# Nanobody substitutions against a ParB N-terminal domain-containing protein

The target is a ParB N-terminal domain-containing protein from a Bacillota bacterium.

Target sequence: MKLNTLFLGGKVDRVRSFDREKSKYKALNQHYAGVKPIEVDKIVGSVDRWEELDSNFQWKGRRPDERTKRIEAALARGEILPPIEVYELDGKYFVVDGHHRVGAAKKLGQAYLDADITQFSPAQGYSAPNSL

Starting nanobody, numbered sequentially along the chain: EVQLVESGGGLVQPGGSLTLSCAASGFTVSSRIMAWYRQAPGKKRELVAFIFLAGSTRYMDSVKGRFTISRDNAKNSVYLQMNSLRAEDTAVYYCAAKNVITNAVSWGQGTLVTVSS

Here is the predicted structure of the unmutated complex.
């Protein structure tokens, strides 16, 4: 454990885990919401890659590979990329597929990405997470 | 009751093709992450491919470009198209379904694929 992390409260630059956030709810419903643009700033986590990415969706300890460079170039040219896949919980998005597209969009300051969205919301009678 | 029934396994020559089917009941295949696993004799069960809720797919490296997972919501079924088969693909193949809310996983009983001359 690094002393800086202990002393400063340790906001490590990493993305959030969908499973950890989901565990705060007693019961959830699942609803497919279709393809729509989502705010890149509300993409905060990942379903299965949270340990591999920083909060800007850059791969930890690795240089960009050719796929990453190609995606960044395509976005810089204004090309419309295929939708990413995300889960939505509490107004935030967790990436299922498309982590490179999110990383590129965040790096370039792009405000929106198209996404295939599955929404998770509290089941009827369970309107909010326990804040514990 | 959740049930998964695999079919389509058999004996095939190297370089050949085979399509595995997984018929699901008790849930809609689009409401779960659906996967194919395989287990060769004396080896641990390994993930081959899976398909997420909105249709994104992932593959293990050794099958990329050769295998394709797909689903047919009207038939409530999941498929594994296997092309360019190799002896190392010989295994019992299992269909699996993961409930994203509970993380519970249901398994089929498996179908044997043998790749041999």
């Amino acid at each position: 454990m690094k002393l800086n992390t202990l002393f400063l409260g340790g906001k490590v630059d990493r993305v959030r885990s969908f499973d950890r956030e989901k565990s705060k709810y007693k019961a959830l419903n699942q609803h497919y919401a279709g393809v729509k643009p989502i705010e890149v700033d509300k993409i905060v986590g990942s379903v299965d890659r949270w340990e591999e990415l920083d909060s800007n969706f850059q791969w930890k300890g690795r240089r960009p590979d050719e796929r990453t460079k190609r995606i960044e170039a395509a976005l810089a040219r204004g090309e419309i990329l295929p939708p990413i896949e995300v889960y939505e919980l509490d107004g935030k998005y967790f990436v299922v597929d498309g982590h490179h597209r999110v990383g590129a969009a965040k790096k370039l300051g792009q405000a929106y990405l198209d996404a295939d969205i599955t929404q998770f919301s509290p089941a009827q009678g369970y309107s909010a997470p326990n804040s514990l | 009751e959740v049930q998964l029934v695999e079919s389509g396994g058999g004996l095939v020559q190297p370089g050949g093709s085979l399509t595995l089917s997984c018929a699901a009941s008790g849930f809609t295949v689009s409401s779960r992450i659906m996967a194919w696993y395989r287990q060769a004799p004396g080896k641990k069960r390994e993930l081959v491919a899976f398909i997420f809720l909105a249709g994104s797919t992932r593959y293990m490296d050794s099958v990329k470009g050769r295998f394709t997972i797909s689903r047919d919501n009207a038939k409530n079924s999941v498929y594994l198209q296997m092309n360019s088969l190799r002896a190392e693909d010989t295994a019992v193949y299992y269909c699996a379904a993961k409930n994203v809310i509970t993380n519970a996983v249901s398994w089929g009983q498996g179908t044997l694929v043998t790749v041999s001359s």

All structures and binding outcomes here are computed predictions, not measurements.

Candidate 1. R32Y/A54R is computed to be favorable relative to the starting nanobody and becomes the reference. In the binder's CDR2, Ala54 rests against target Glu85 and Asp116 and hydrogen-bonds to Glu85 through its backbone. Arg54 keeps the Glu85 contacts, forms a salt bridge with Asp116, and reaches target Tyr32 for packing and a hydrogen bond. Binder position 32, in CDR1, has no lasting contact before or after. Elsewhere, binder Lys98 gains a salt bridge with target Asp19, while binder Ser56 loses its backbone bond to Glu85. Arginine beside an acidic patch is the likelier source of the gain, but the pair does not isolate it.

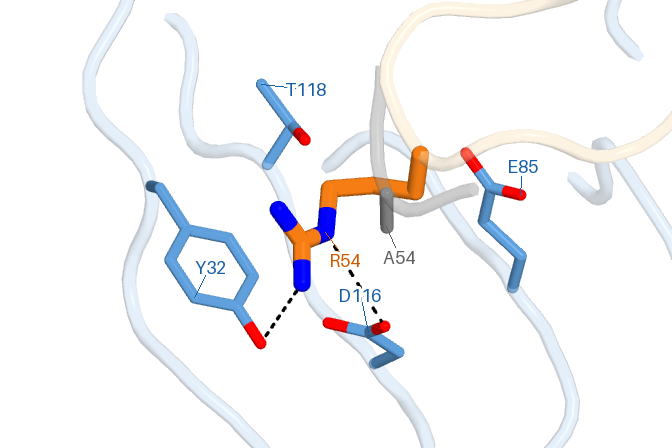
A54R with target Tyr32, Glu85, Asp116 and Thr118, showing the old side chain in gray, the new one in orange and target residues in blue. Throughout, dashed lines are the polar contacts of just the one model drawn; the text counts only contacts that most of the models share.

Candidate 2. F52Y is also computed to be favorable and is carried forward. Binder Phe52 lies against target Asp48 and Val96. Tyrosine keeps the Val96 contact and hydrogen-bonds to Asp48, so a ring with a polar tip appears to suit this boundary between hydrophobic and acidic surface. Binder Ser56 recovers its backbone bond to target Glu85, although binder Arg58 loses its links to target Val96 and Asp97, and the Lys98 salt bridge disappears.

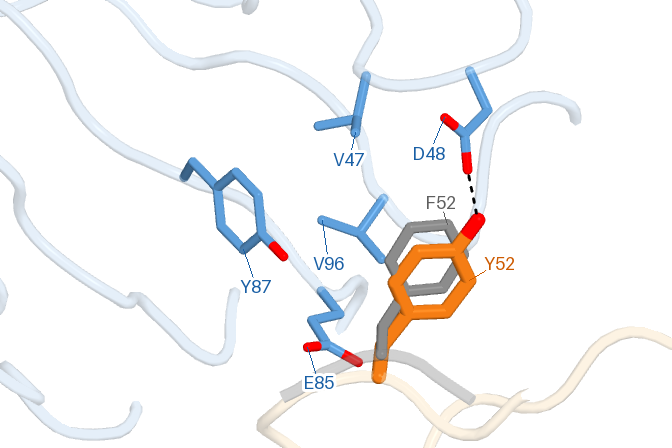
F52Y among target Val47, Asp48, Glu85, Tyr87 and Val96.

Candidate 3. S56K is computed to be strongly unfavorable, and the reference stands. Binder Ser56 hydrogen-bonds to target Glu85 through its side chain and backbone while sitting against target Asp97. Lysine gains a salt bridge with Asp97 but gives up those bonds. Its neighbors suffer too: Arg54 loses its backbone bond to Glu85, and Leu53 comes away from target Thr118. The new charge pair seems a poor trade for a closely seated loop.

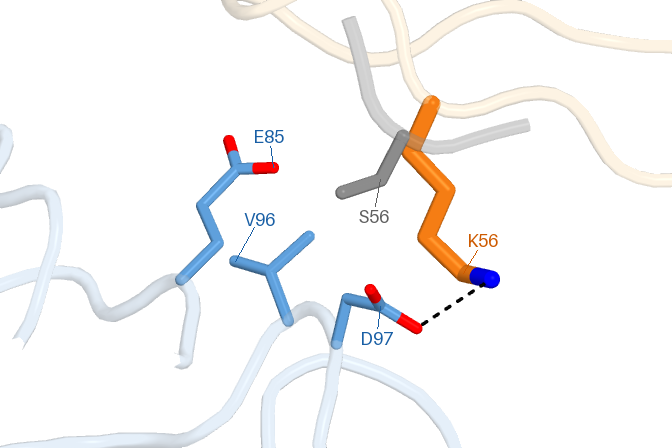
S56K beside target Glu85, Val96 and Asp97.

Candidate 4. At the same position, S56Y is computed to be highly unfavorable and is dropped. The complex cannot be modelled reliably, so the tyrosine's contacts are unknown. A bulky ring plausibly cannot fit where serine sits against target Glu85 and Asp97.

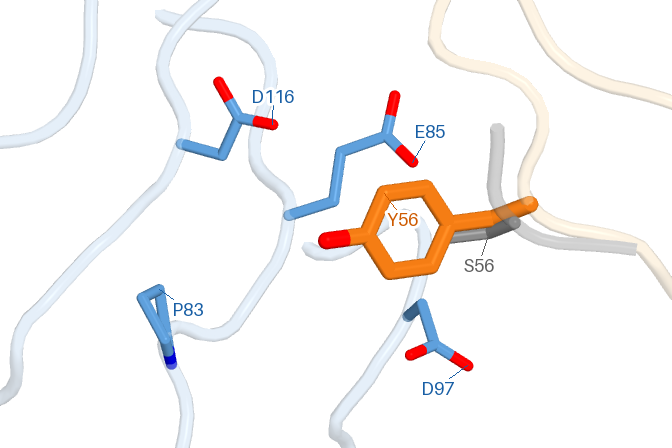
S56Y with target Pro83, Glu85, Asp97 and Asp116.

Candidate 5. The charge reversal R58E is computed to be far less favorable than the reference and is set aside. Binder Arg58 forms a salt bridge with target Asp48, despite lying near the positive target Arg49. Glutamate might in principle pair with Arg49, but the variant has no dependable binding arrangement. Repulsion from Asp48 is a reasonable, unconfirmed explanation.

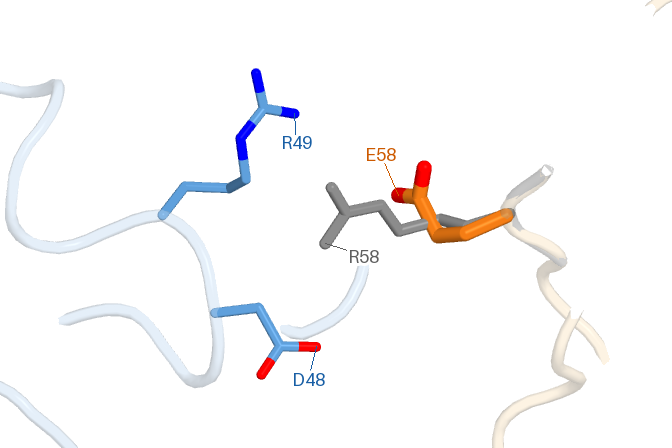
R58E laid onto the earlier design's pose, with target Asp48 and Arg49.

Candidate 6. With L53H, the computed result is strongly unfavorable, so leucine stays. Binder Leu53 nestles against target Tyr87 and Thr118, whereas the placement of the histidine variant is uncertain. A flat, polar imidazole is probably a poor replacement for an aliphatic side chain on this surface.

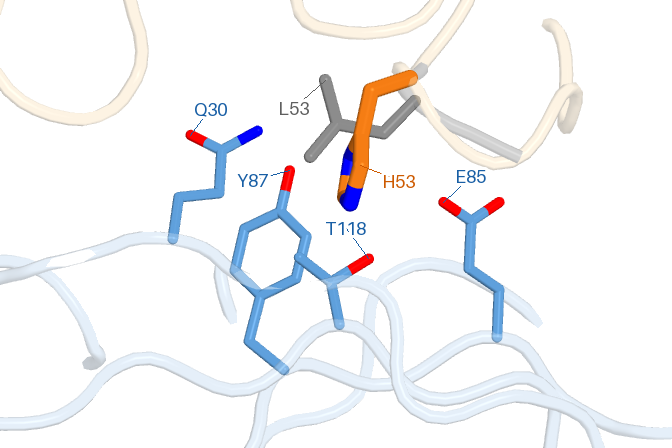
L53H superimposed on the earlier design's pose, near target Gln30, Glu85, Tyr87 and Thr118.

Candidate 7. S31L/N103Q is computed to be unfavorable and is not kept. Binder position 31 retains its backbone hydrogen bond to target Gln30. In CDR3, Asn103 hydrogen-bonds to target Lys22, while the longer glutamine only grazes Lys22 and Asp19. Binder Val100 also loses its backbone bond to Lys22, and binder Arg58 switches its salt bridge from target Asp48 to target Glu52. The loosening around Lys22 may explain the result, though Leu31 could contribute.

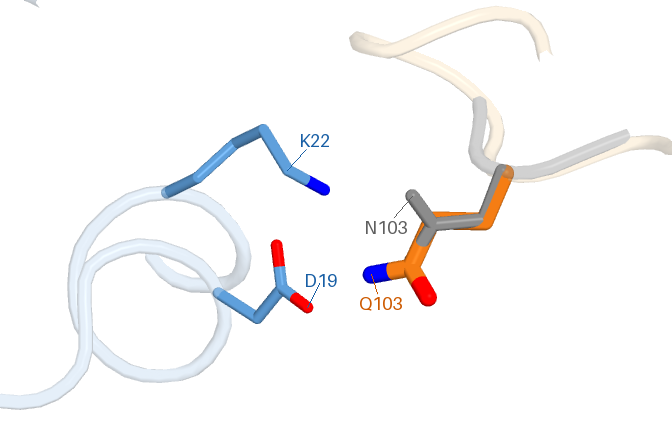
N103Q next to target Asp19 and Lys22.

Candidate 8. Y52K/G55A is computed to be very unfavorable, leaving the reference unchanged. Binder Tyr52 engages target Asp48 and Val96, and binder Gly55 just brushes target Glu85. No trustworthy complex emerges for the variant. Losing the ring could matter, as could restricting a loop that may rely on glycine's flexibility, and these effects cannot be separated.

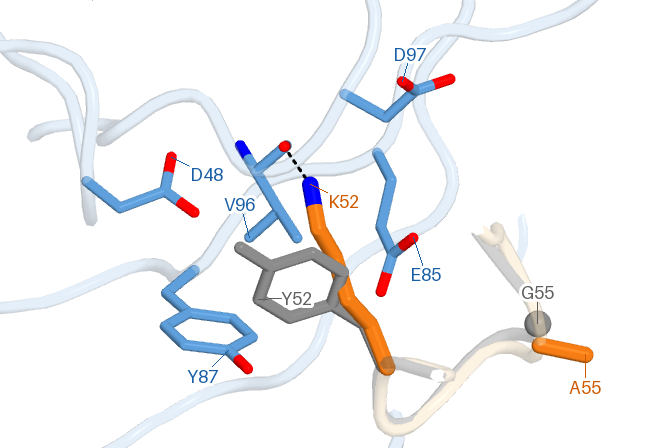
Y52K/G55A with target Asp48, Glu85, Tyr87, Val96 and Asp97.

Candidate 9. F50K is computed to be favorable and joins R32Y/F52Y/A54R in the reference. Binder Phe50 makes no persistent contact with the target, but lysine forms a salt bridge with target Asp48. Binder Tyr52 now packs against that aspartate as well as hydrogen-bonding to it. The benefit probably comes from placing a complementary charge at a previously unused position.

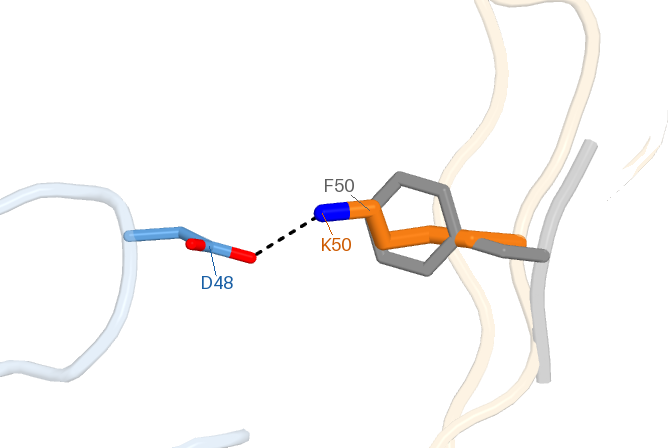
F50K alongside target Asp48.

Candidate 10. Against this new reference, L53P is computed to be unfavorable and is discarded. Proline only skims target Tyr87 and lacks leucine's contact with target Thr118. Backbone hydrogen bonds also vanish, from binder Arg54 and Ser56 to target Glu85 and from binder Ser31 to target Gln30. Proline likely both covers less surface and distorts CDR2, and salt bridges gained elsewhere do not compensate.

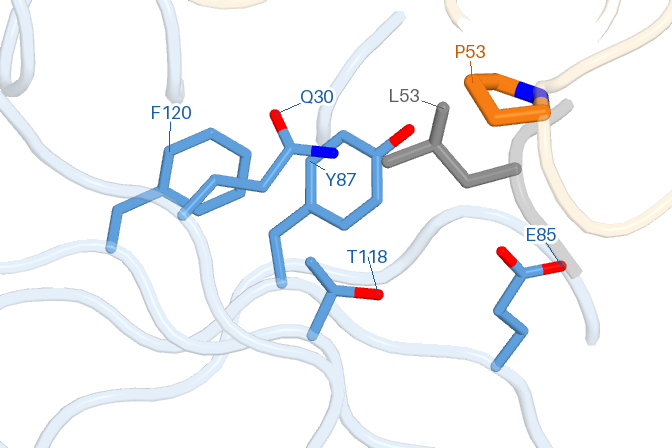
L53P among target Gln30, Glu85, Tyr87, Thr118 and Phe120.

Candidate 11. R54T is computed to be unfavorable by a wide margin, and arginine is retained. The substitution removes the side chain that engages target Tyr32, Glu85 and Asp116, and leaves the binding geometry unresolved. Lost arginine contacts seem insufficient as an explanation, since the starting nanobody docks with alanine here. Threonine's branching next to the backbone may hinder the close approach to Glu85.

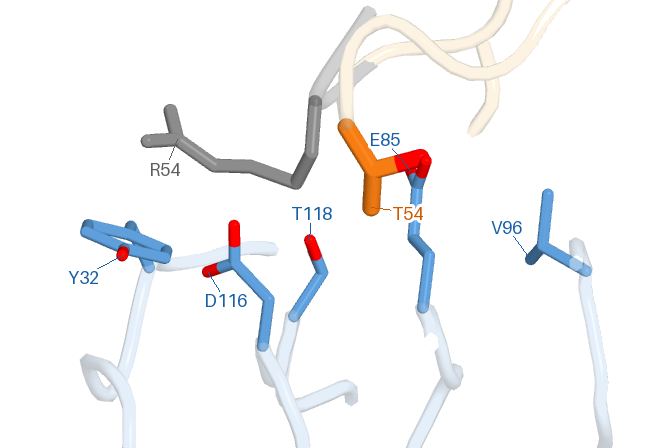
R54T placed on the earlier design's pose, with target Tyr32, Glu85, Val96, Asp116 and Thr118.

Candidate 12. For Y52I/L53W, the computed outcome is strongly unfavorable, and neither substitution is adopted. Isoleucine lacks the hydroxyl that binder Tyr52 offers target Asp48, and tryptophan may be too large for leucine's place against target Tyr87 and Thr118. Without a reliable model of the complex, either or both could be responsible.

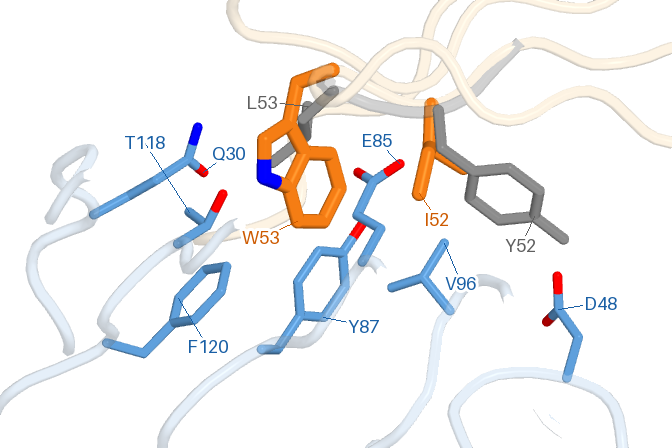
Y52I/L53W overlaid on the earlier design's pose, with target residues including Asp48, Tyr87, Val96 and Thr118.

Candidate 13. S56L is computed to be highly unfavorable, so serine remains. Leucine packs against target Val96 and Asp97 but forfeits serine's hydrogen bonds to target Glu85. As with lysine, binder Leu53 leaves target Thr118, and binder Arg54 loses its backbone bond to Glu85 and its packing against target Asp116. Similar damage from charged and hydrophobic residues points to size or the missing hydroxyl.

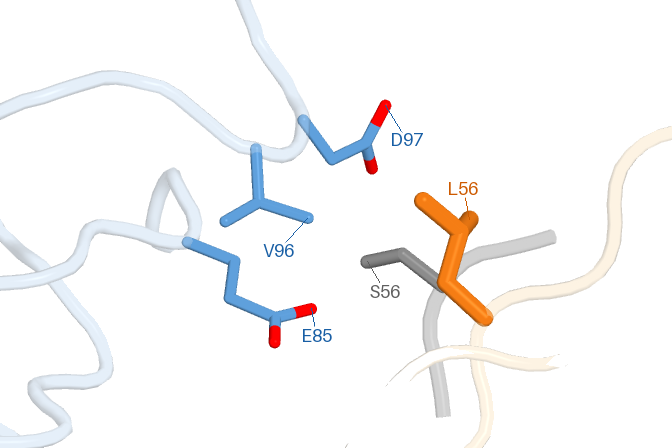
S56L near target Glu85, Val96 and Asp97.

Candidate 14. Y52R/R54A is computed to be unfavorable and is not carried forward. Binder Arg52 still touches target Val96 but exchanges the Asp48 contacts for a salt bridge with target Asp97. Binder Ala54 keeps the backbone bond to target Glu85 and the packing against Glu85 and Asp116, while losing the Asp116 salt bridge and all contact with target Tyr32. This fits a useful role for Arg54, although the change at position 52 may share the cost.

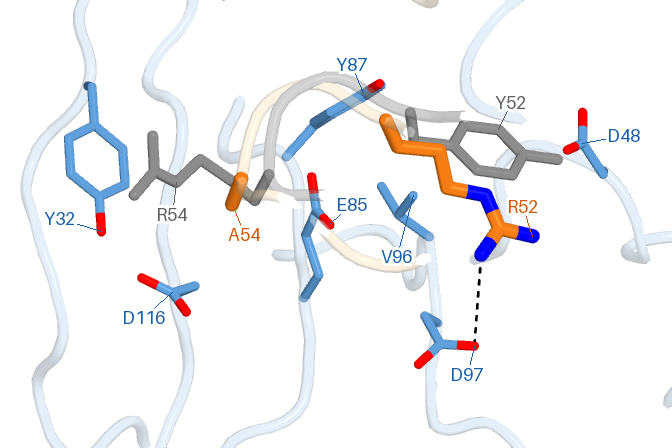
Y52R/R54A with target residues including Tyr32, Asp48, Glu85, Val96, Asp97 and Asp116.

Candidate 15. S56R is computed to be much less favorable than the reference, which is retained. Arginine forms a salt bridge with target Asp97 and a hydrogen bond to the backbone of target Pro83, but it approaches the like-charged target Arg101. Serine's hydrogen bonds to target Glu85 give way to simple packing, and binder Leu53 and Arg54 again lose packing against target Thr118 and Asp116, respectively. A larger residue appears to unseat its neighbors even when it finds partners of its own.

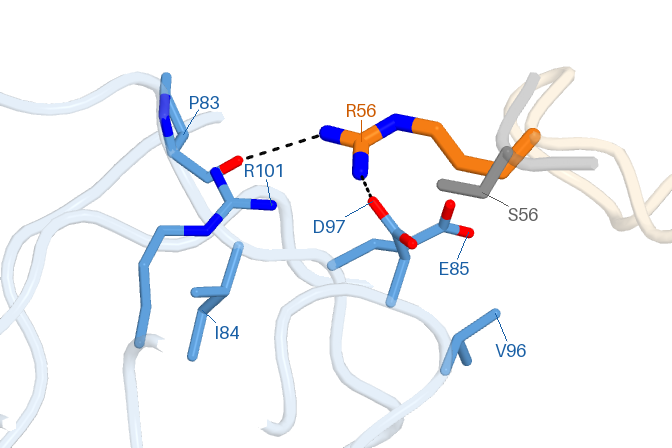
S56R among target Pro83, Ile84, Glu85, Val96, Asp97 and Arg101.

Candidate 16. L53I/N103E is computed to be unfavorable and is set aside. Binder Ile53 keeps leucine's contact with target Tyr87 but not with Thr118. Binder Glu103 replaces the hydrogen bond to target Lys22 with a salt bridge, at the price of lying close to the acidic target Asp19. Binder Ser31 also loses its backbone bond to target Gln30. Poorer packing, charge repulsion or both may outweigh the gains.

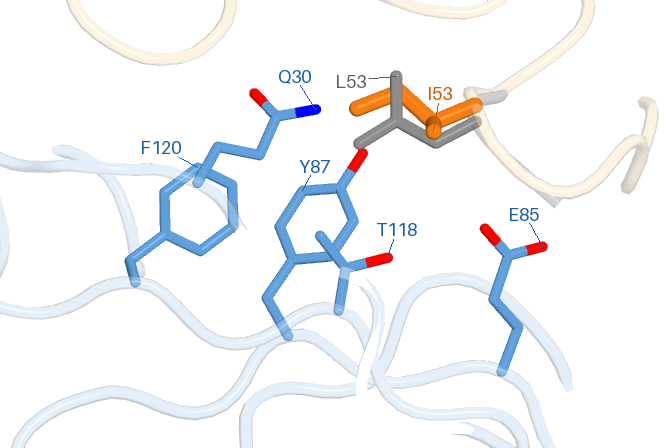
L53I beside target Gln30, Glu85, Tyr87, Thr118 and Phe120.

The best design overall is candidate 9, carrying R32Y/F50K/F52Y/A54R. It is computed to be far more favorable than the starting nanobody, and its interface is predicted with confidence.

Final sequence: EVQLVESGGGLVQPGGSLTLSCAASGFTVSSYIMAWYRQAPGKKRELVAKIYLRGSTRYMDSVKGRFTISRDNAKNSVYLQMNSLRAEDTAVYYCAAKNVITNAVSWGQGTLVTVSS

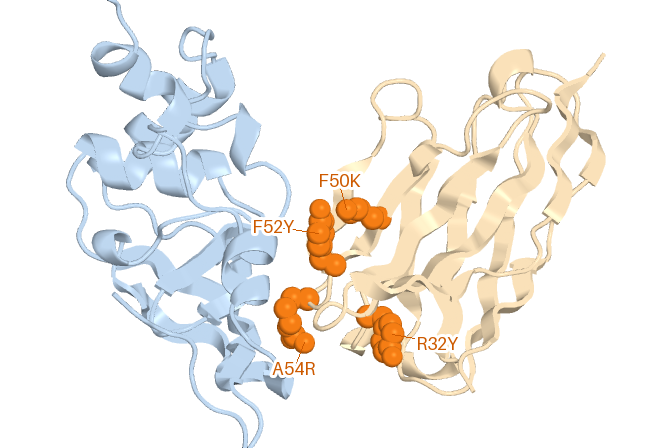
The whole final complex, with the target in pale blue, the binder in pale orange and the side chains that differ from the start as orange spheres.

The predictions favor a binder whose CDR2 sits closely against target Glu85 and complements the surrounding acidic residues. That means lysine at binder position 50 for target Asp48, tyrosine at 52 for Asp48 and Val96, and arginine at 54 for Tyr32, Glu85 and Asp116. Leucine is the best residue tried at binder position 53, covering target Tyr87 and Thr118, and position 56 prefers the small, hydrogen-bonding serine over every larger replacement tried. Arginine is much preferred to glutamate at binder position 58, although the final model shows it against target Arg49 without the earlier Asp48 salt bridge, so its role is uncertain.

Outside CDR2, the favored design keeps the backbone bond from binder Ser31 to target Gln30 and the hydrogen bond from binder Asn103 to target Lys22. Binder Val100 and Ile101 supply hydrophobic contact around target Leu28, Tyr87 and Phe120, though neither is varied here. The predictions argue against bulk at binder position 56, histidine or proline at 53, threonine at 54 and glutamate at 58. They favor added positive charge where it reaches a target carboxylate while preserving the loop's packing and hydrogen bonding to Glu85.